Nanobody edits against the UPF0102 protein A2Y22_02445

The nanobody covered one face of the Eubacteriales UPF0102 protein A2Y22_02445, spanning a helix, a pair of strands with their connecting loop, and a second loop nearby. All structures and effects on binding here were computed, and none was checked by experiment.

Target: MNKRKIGGEAEEVAAKYLESKGYKIVEKNYNCSFGEIDIIARKDGFFIFIEVKYRRDLSYGYPVEAVTYSKQKVIRKVATLYIKHKNLIFEKNFRFDVVGILGELEFPTISLIENAF

Starting nanobody: QVQLQESGGGTVQPGGSLKLSCSAAPELTSGINRMGWFRQAPGQEREFVAGIFADSPYTYYADSVKGRFTISRDNAMNAVYLQMNSVKAEDTAVYYCAAKVLKIGSKTYTVSRYWGQGTQVTVSS

Predicted structure:
């Protein structure tokens, strides 16, 4: 297991925030040989694959990182496998969201970018 | 320059109730991502009490106040409130309003943190 304790806490914060926004969490930390998806959820007829990005320190102001093209490709590949493995090929609405969590996890800022890629 | 202003502090009996308010300056309100309350008792570090997001009903509480305190806000995040019920001697502290303002550009973002000056709450019999 290579997941950091802080990364797991950030994902739990993201999950609770998403639930408060009407997301129904289906699965967390889906893994396969190609990579992982942090959160999978449903909302408004969509299956939604969610990347959680956490930054603790913003002393100099970071650019808002879009998920890199390389990471996007990995996430899309893992999502494709998930869809096949869960027999979801007939579902019509899939979407990729990003949750950004910034600062101390006891009092973070959170941003949600729907349809991020 | 006063950007967050607390009110409502005072003396309250154990088991009693008190409601704190925090007003945000108009120039802050459009960018507020999160507001909350911290407190600092004499000889202690400032500790988180409760928080609320501007764009969600999600509230979060320190374990020491769960079930007794309720945070709420107005729709525009012009004000945030802390309803303190069933207060205990350990709740005696200066209570600080806090806000985080998040600005997201295409390649950059900034987070600014603001504190109020604090309001004293004293629980005494």
């Amino acid at each position: 297991m290579n997941k950091r304790k802080i990364g797991g806490e950030a994902e739990e914060v993201a999950a609770k925030y998403l639930e408060s926004k009407g997301y129904k969490i289906v699965e967390k930390n889906y893994n396969c040989s190609f990579g992982e998806i942090d959160i999978i959820a449903r909302k408004d007829g969509f299956f939604i694959f969610i990347e959680v990005k956490y930054r603790r320190d913003l002393s100099y102001g970071y650019p808002v990182e879009a998920v890199t093209y390389s990471k996007q490709k990995v996430i899309r590949k893992v999502a494709t496998l998930y869809i096949k493995h869960k027999n979801l090929i007939f579902e019509k609405n899939f979407r990729f969201d990003v949750v950004g969590i910034l600062g101390e996890l006891e009092f973070p800022t959170i941003s949600l970018i729907e349809n991020a890629f | 320059q006063v950007q967050l202003q607390e009110s409502g502090g005072g003396t309250v009996q154990p088991g009693g109730s008190l409601k704190l308010s925090c007003s945000a300056a108009p120039e802050l309100t459009s960018g507020i991502n999160r507001m909350g309350w911290f407190r600092q008792a004499p000889g202690q570090e400032r500790e988180f009490v409760a928080g609320i997001f501007a764009d969600s009903p999600y509230t979060y509480y320190a374990d020491s106040v769960k079930g007794r305190f309720t945070i709420s806000r107005d729709n525009a995040m012009n004000a945030v409130y802390l309803q303190m019920n069933s207060v205990k001697a350990e709740d005696t502290a200066v209570y600080y309003c806090a806000a985080k303002v998040l600005k997201i550009g295409s390649k950059t973002y900034t987070v600014s943190r603001y504190w109020g000056q604090g309001t004293q709450v004293t629980v005494s019999s």

Numbering runs sequentially along each chain rather than by an antibody scheme. Target residues are labelled as such, and all others are the nanobody's. Each mutant was built on and compared with the working design, the best one up to that point.

R34K/P57K changed a CDR1 arginine resting on target F107 and P108 and a CDR2 proline against target S20. The predicted loss was large. No reliable binding arrangement emerged, so neither lysine could be singled out.

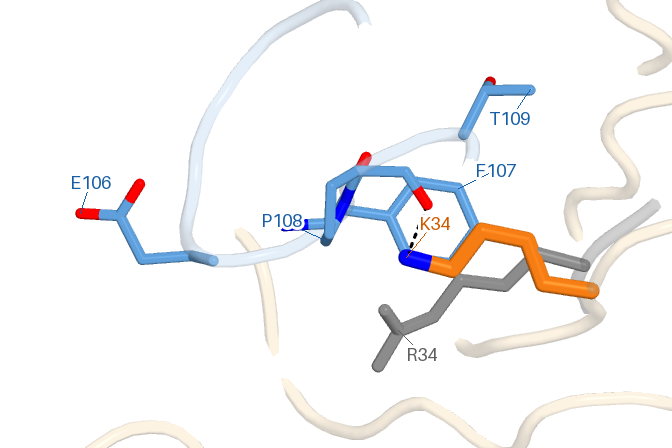
R34K near target F107 and P108, with the old side chain gray, the new one orange and target residues blue. These views use one predicted model apiece and draw its polar contacts as dashes; the text counts only contacts that most of the models share.

In CDR3, T108L/R113Y replaced a threonine touching target P63 and an arginine salt-bridged to target E104. Predicted affinity fell sharply. The complex could not be modelled with confidence, which left the cause open.

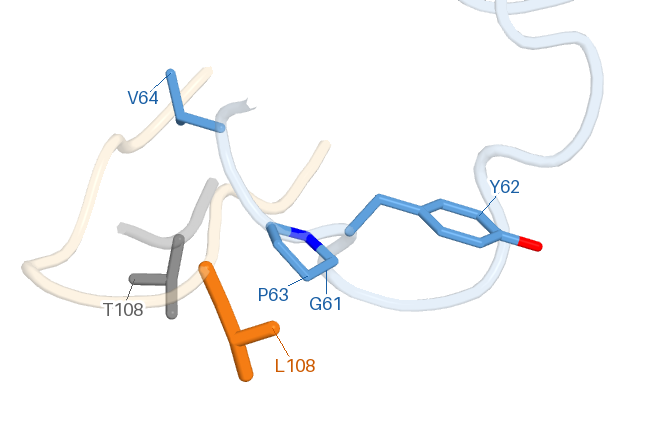
T108L beside target G61, Y62, P63 and V64.

I104V/K107S altered two CDR3 residues that met target V64, one by packing and the other through a backbone hydrogen bond. It was predicted to be neutral and was not kept. Neither new residue held a steady contact, and the backbone bond from Y109 to target Y62 disappeared, suggesting that these contacts contributed little.

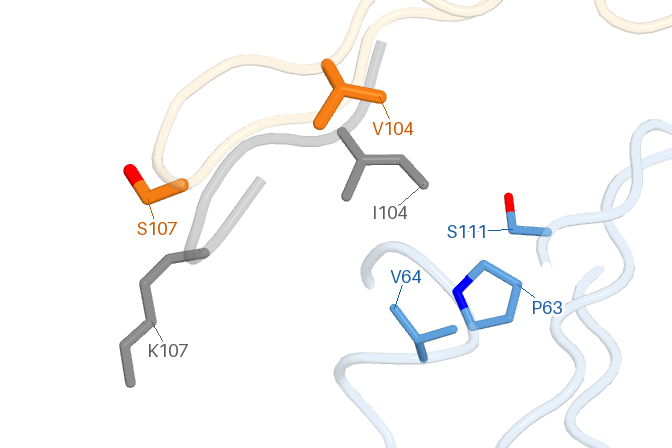
K107S and I104V with target P63, V64 and S111.

D55Y/K100F/T108W put aromatics at three polar positions. D55 had hydrogen-bonded to target Y17 and paired with target K21, while K100 had paired with target E104 and bonded to the backbone of target F107. T108 had touched target P63. The mutant scored far below the working design and had no dependable placement. Lost salt bridges or added bulk could have been responsible.

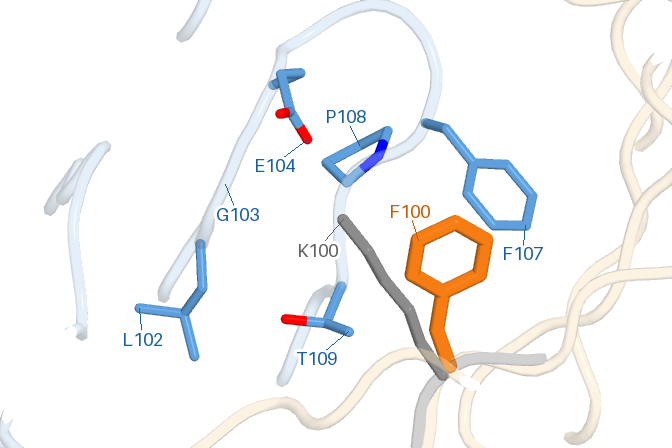
K100F, overlaid on the earlier design's pose, near target E104, F107, P108 and T109.

R34N/T108I revisited the arginine on target F107 and P108 and the threonine on target P63. It was predicted to stabilize the complex greatly and became the working design. N34 stayed against target F107 and added a hydrogen bond to the backbone of target P108, while I108 only grazed the loop around target Y62. A short amide may have suited that backbone better than a long cation, though the two edits shared the credit.

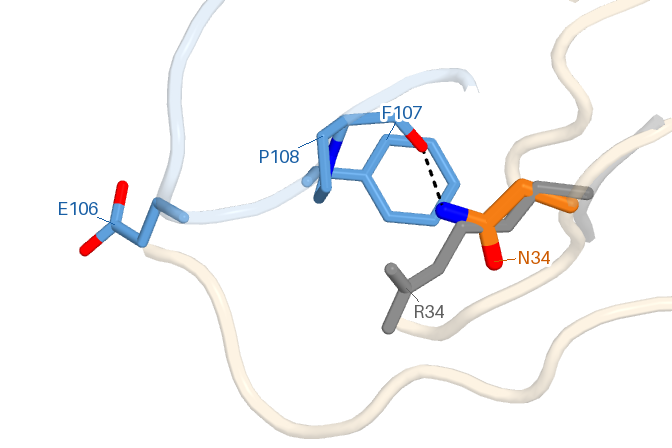
R34N beside target E106, F107 and P108.

K107G/Y109R/R113Q reworked CDR3. K107 had a backbone bond to target V64, and Y109 had one to target Y62 while packing on target Y62, V64 and L102. R113 by then only brushed target F107. Predicted affinity rose, and all three edits were carried forward. R109 covered the same three residues, presumably with its aliphatic stem, and Q113 settled against target F107, while G107 made little contact. Both backbone bonds were absent from this model, so the contacts only partly explained the gain.

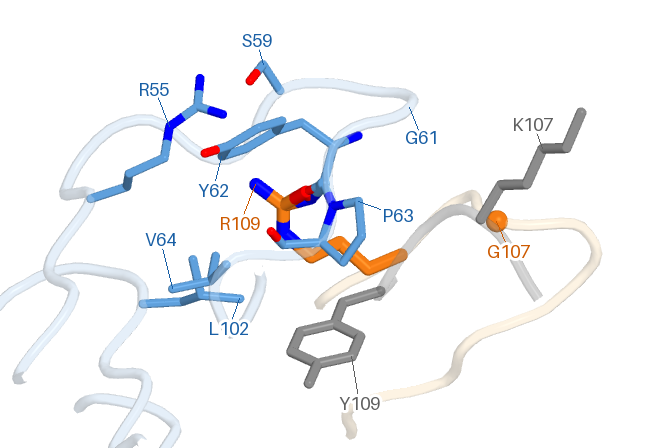
Y109R and K107G with target Y62, P63, V64 and L102.

F53W/A98D enlarged a CDR2 ring lying on target P108 and I110 and charged a CDR3 alanine touching target F107. This was predicted to be strongly deleterious. W53 reached target Y17 and F107, but D98 made no steady contact, N34 lost its backbone bond, and framework F38 came off target F107. A carboxylate beside that aromatic ring was probably costly, and the tryptophan may have crowded its neighbors.

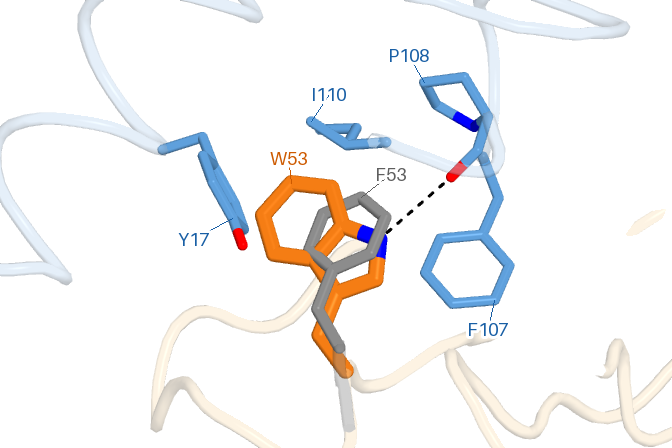
F53W among target Y17, F107, P108 and I110.

Y60R/K103R changed a CDR2 tyrosine bonded to the backbone of target E106 and a CDR3 lysine with no lasting contact. The result was a predicted gain, and this mutant took over as the working design. R60 bonded to the backbones of both target L105 and E106, and Y58 picked up target V13. Since R103 still had no steady partner, the multiple hydrogen-bond donors of R60 were the likelier explanation.

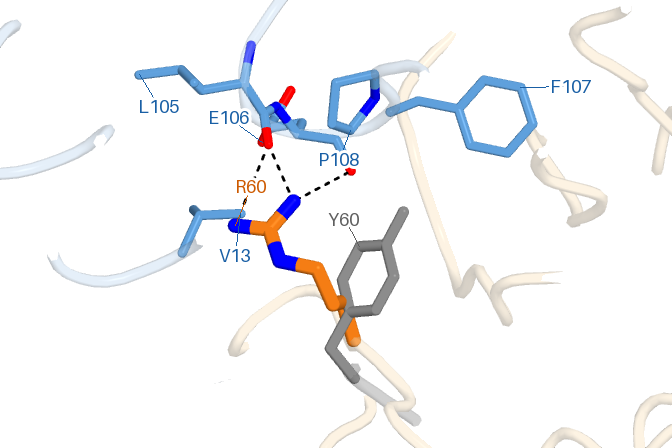
Y60R next to target L105, E106 and F107.

D55E/S56L/K100I edited the aspartate holding target Y17 and K21, the serine hydrogen-bonded to target S20, and the lysine lying along target F107, P108 and T109. It was predicted to destabilize the complex severely. No trustworthy model resulted, but leucine and isoleucine could not have supplied the side-chain hydrogen bonds of the residues they replaced.

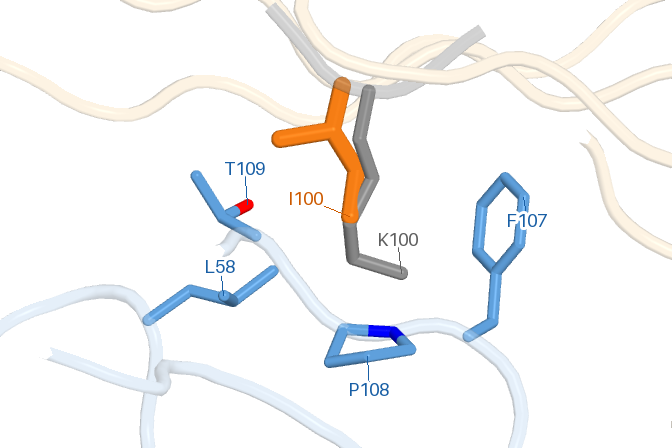
K100I near target F107, P108 and T109.

N33T/R60K swapped a CDR1 asparagine, which touched target T109 and bonded to the backbone of target I110, and the arginine holding the backbone of target L105 and E106. Predicted affinity dropped steeply. Both replacements kept their packing but lost those hydrogen bonds, so similar polarity or charge apparently could not substitute for the right geometry.

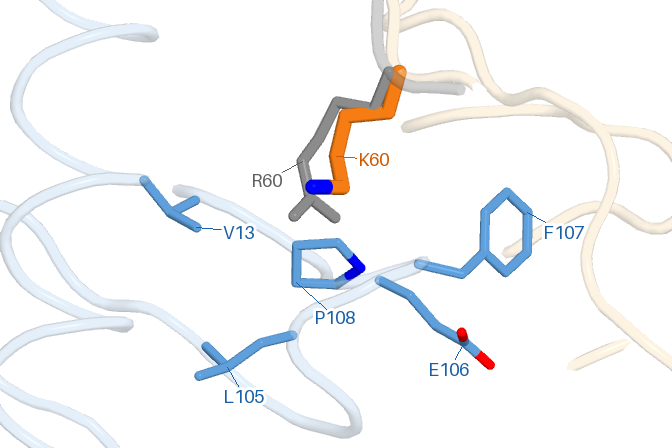
R60K beside target L105, E106 and F107.

G36S/Y58H changed a glycine that scarcely reached target F107 and a tyrosine spread over target V13, K16 and Y17. It scored well below the working design, a large predicted loss. H58 merely skimmed target S20. S36 met target F107, but F38 lost that contact and N34 lost its backbone bond. Poorer helix coverage and crowding around the target's ring were both plausible causes.

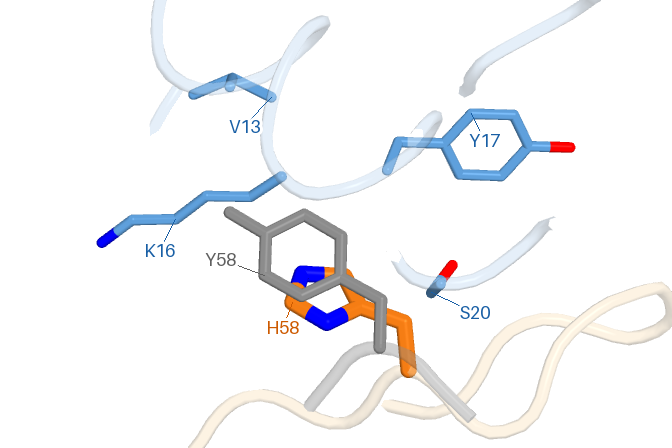
Y58H near target V13, K16, Y17 and S20.

N34D/P57F replaced the asparagine bonded to the backbone of target P108 and the proline on target S20. The pair was predicted to be deleterious. D34 still touched target F107 but lost the bond, probably because a carboxylate cannot donate one to a backbone carbonyl. F57 hardly reached target S20 despite its size.

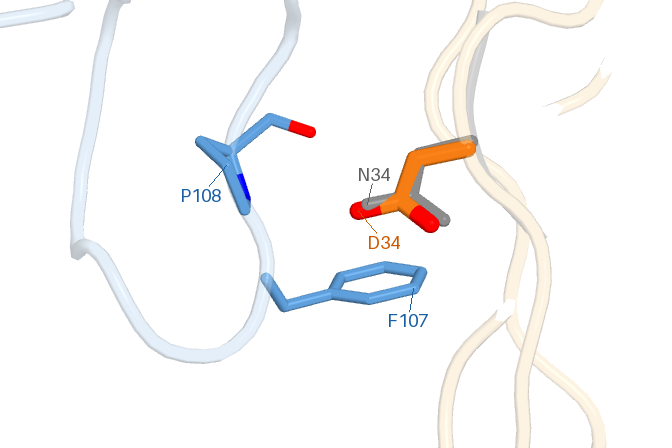
N34D with target F107 and P108.

G36R/F53I/S56P altered the glycine near target F107, the ring on target P108 and I110, and the serine bonded to target S20. A large predicted loss followed, with no credible binding arrangement. Arginine may not have fitted in the glycine's place, and proline removed a hydroxyl and constrained the backbone, but the effects could not be separated.

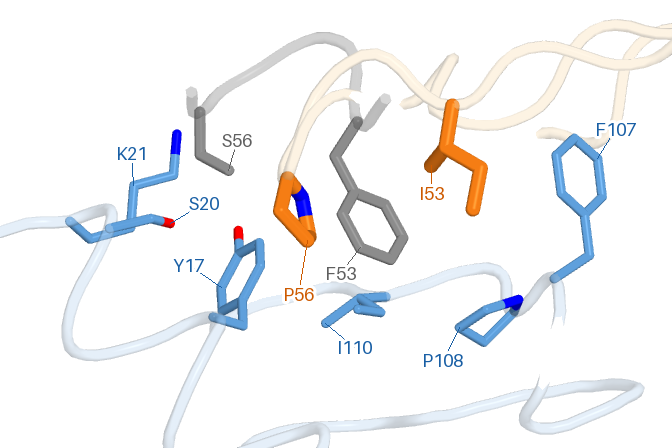
F53I and S56P with target Y17, S20, K21, P108 and I110.

V101T/G105S added hydroxyls at two CDR3 positions lacking stable target contacts. Predicted affinity stayed about level, and the working design was retained. T101 just grazed target T109 and S105 found no partner, consistent with both lying outside the main interface.

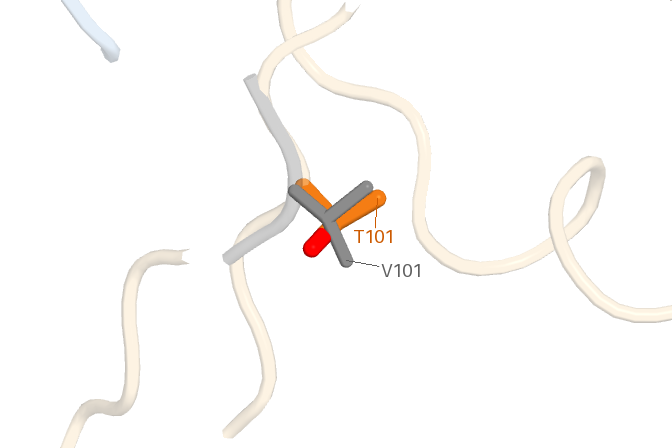
V101T, with no target residue close enough to be drawn.

G51M/Y58I changed a CDR2 glycine at the edge of target F107 and the tyrosine on target V13, K16 and Y17. It was predicted to destabilize the complex. M51 packed against target F107, but R60 lost its bond to target E106, and I58 touched only target K16 and S20. As with histidine, the replacement seemed unable to span the helix as tyrosine had.

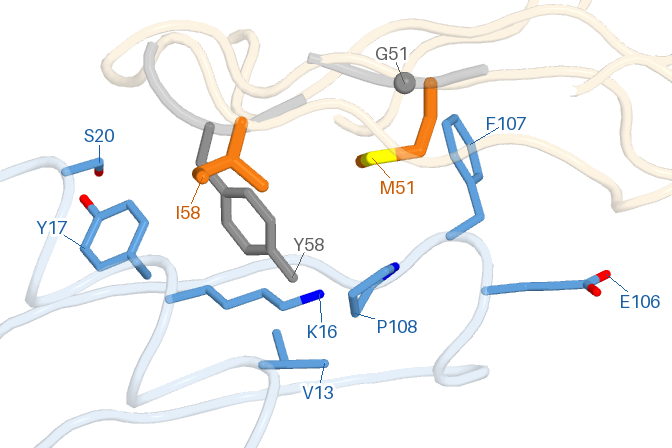
Y58I and G51M with target V13, K16, Y17, S20 and F107.

The best design overall carried R34N/Y60R/K103R/K107G/T108I/Y109R/R113Q and scored far above the start in predicted binding. Its interface was modelled confidently, and in that model G107 and R109 made backbone bonds to target V64 and Y62, respectively.

Final nanobody: QVQLQESGGGTVQPGGSLKLSCSAAPELTSGINNMGWFRQAPGQEREFVAGIFADSPYTRYADSVKGRFTISRDNAMNAVYLQMNSVKAEDTAVYYCAAKVLRIGSGIRTVSQYWGQGTQVTVSS

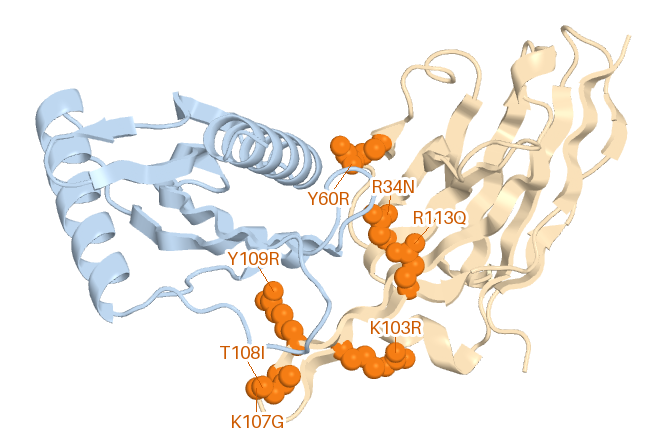
The whole final complex, with the target pale blue, the nanobody pale orange and side chains that differ from the start as orange spheres.

The predictions favored a binder that surrounded target F107, here with F38, F48, A98, K100 and Q113, and hydrogen-bonded to the nearby target backbone through asparagines at 33 and 34, arginine at 60 and lysine at 100. They also favored phenylalanine at 53 over target P108 and I110. On the target's helix, the preferred set was tyrosine at 58 for broad packing, aspartate at 55 for target Y17 and K21, and serine at 56 for target S20. CDR3 positions 101, 104, 105 and 107 appeared more tolerant. Because edits came in groups, each preference remained an inference, but the models argued against adding acids near target F107, filling the glycines at 36 and 51, and making seemingly conservative swaps that give up a hydrogen bond to the backbone around target F107.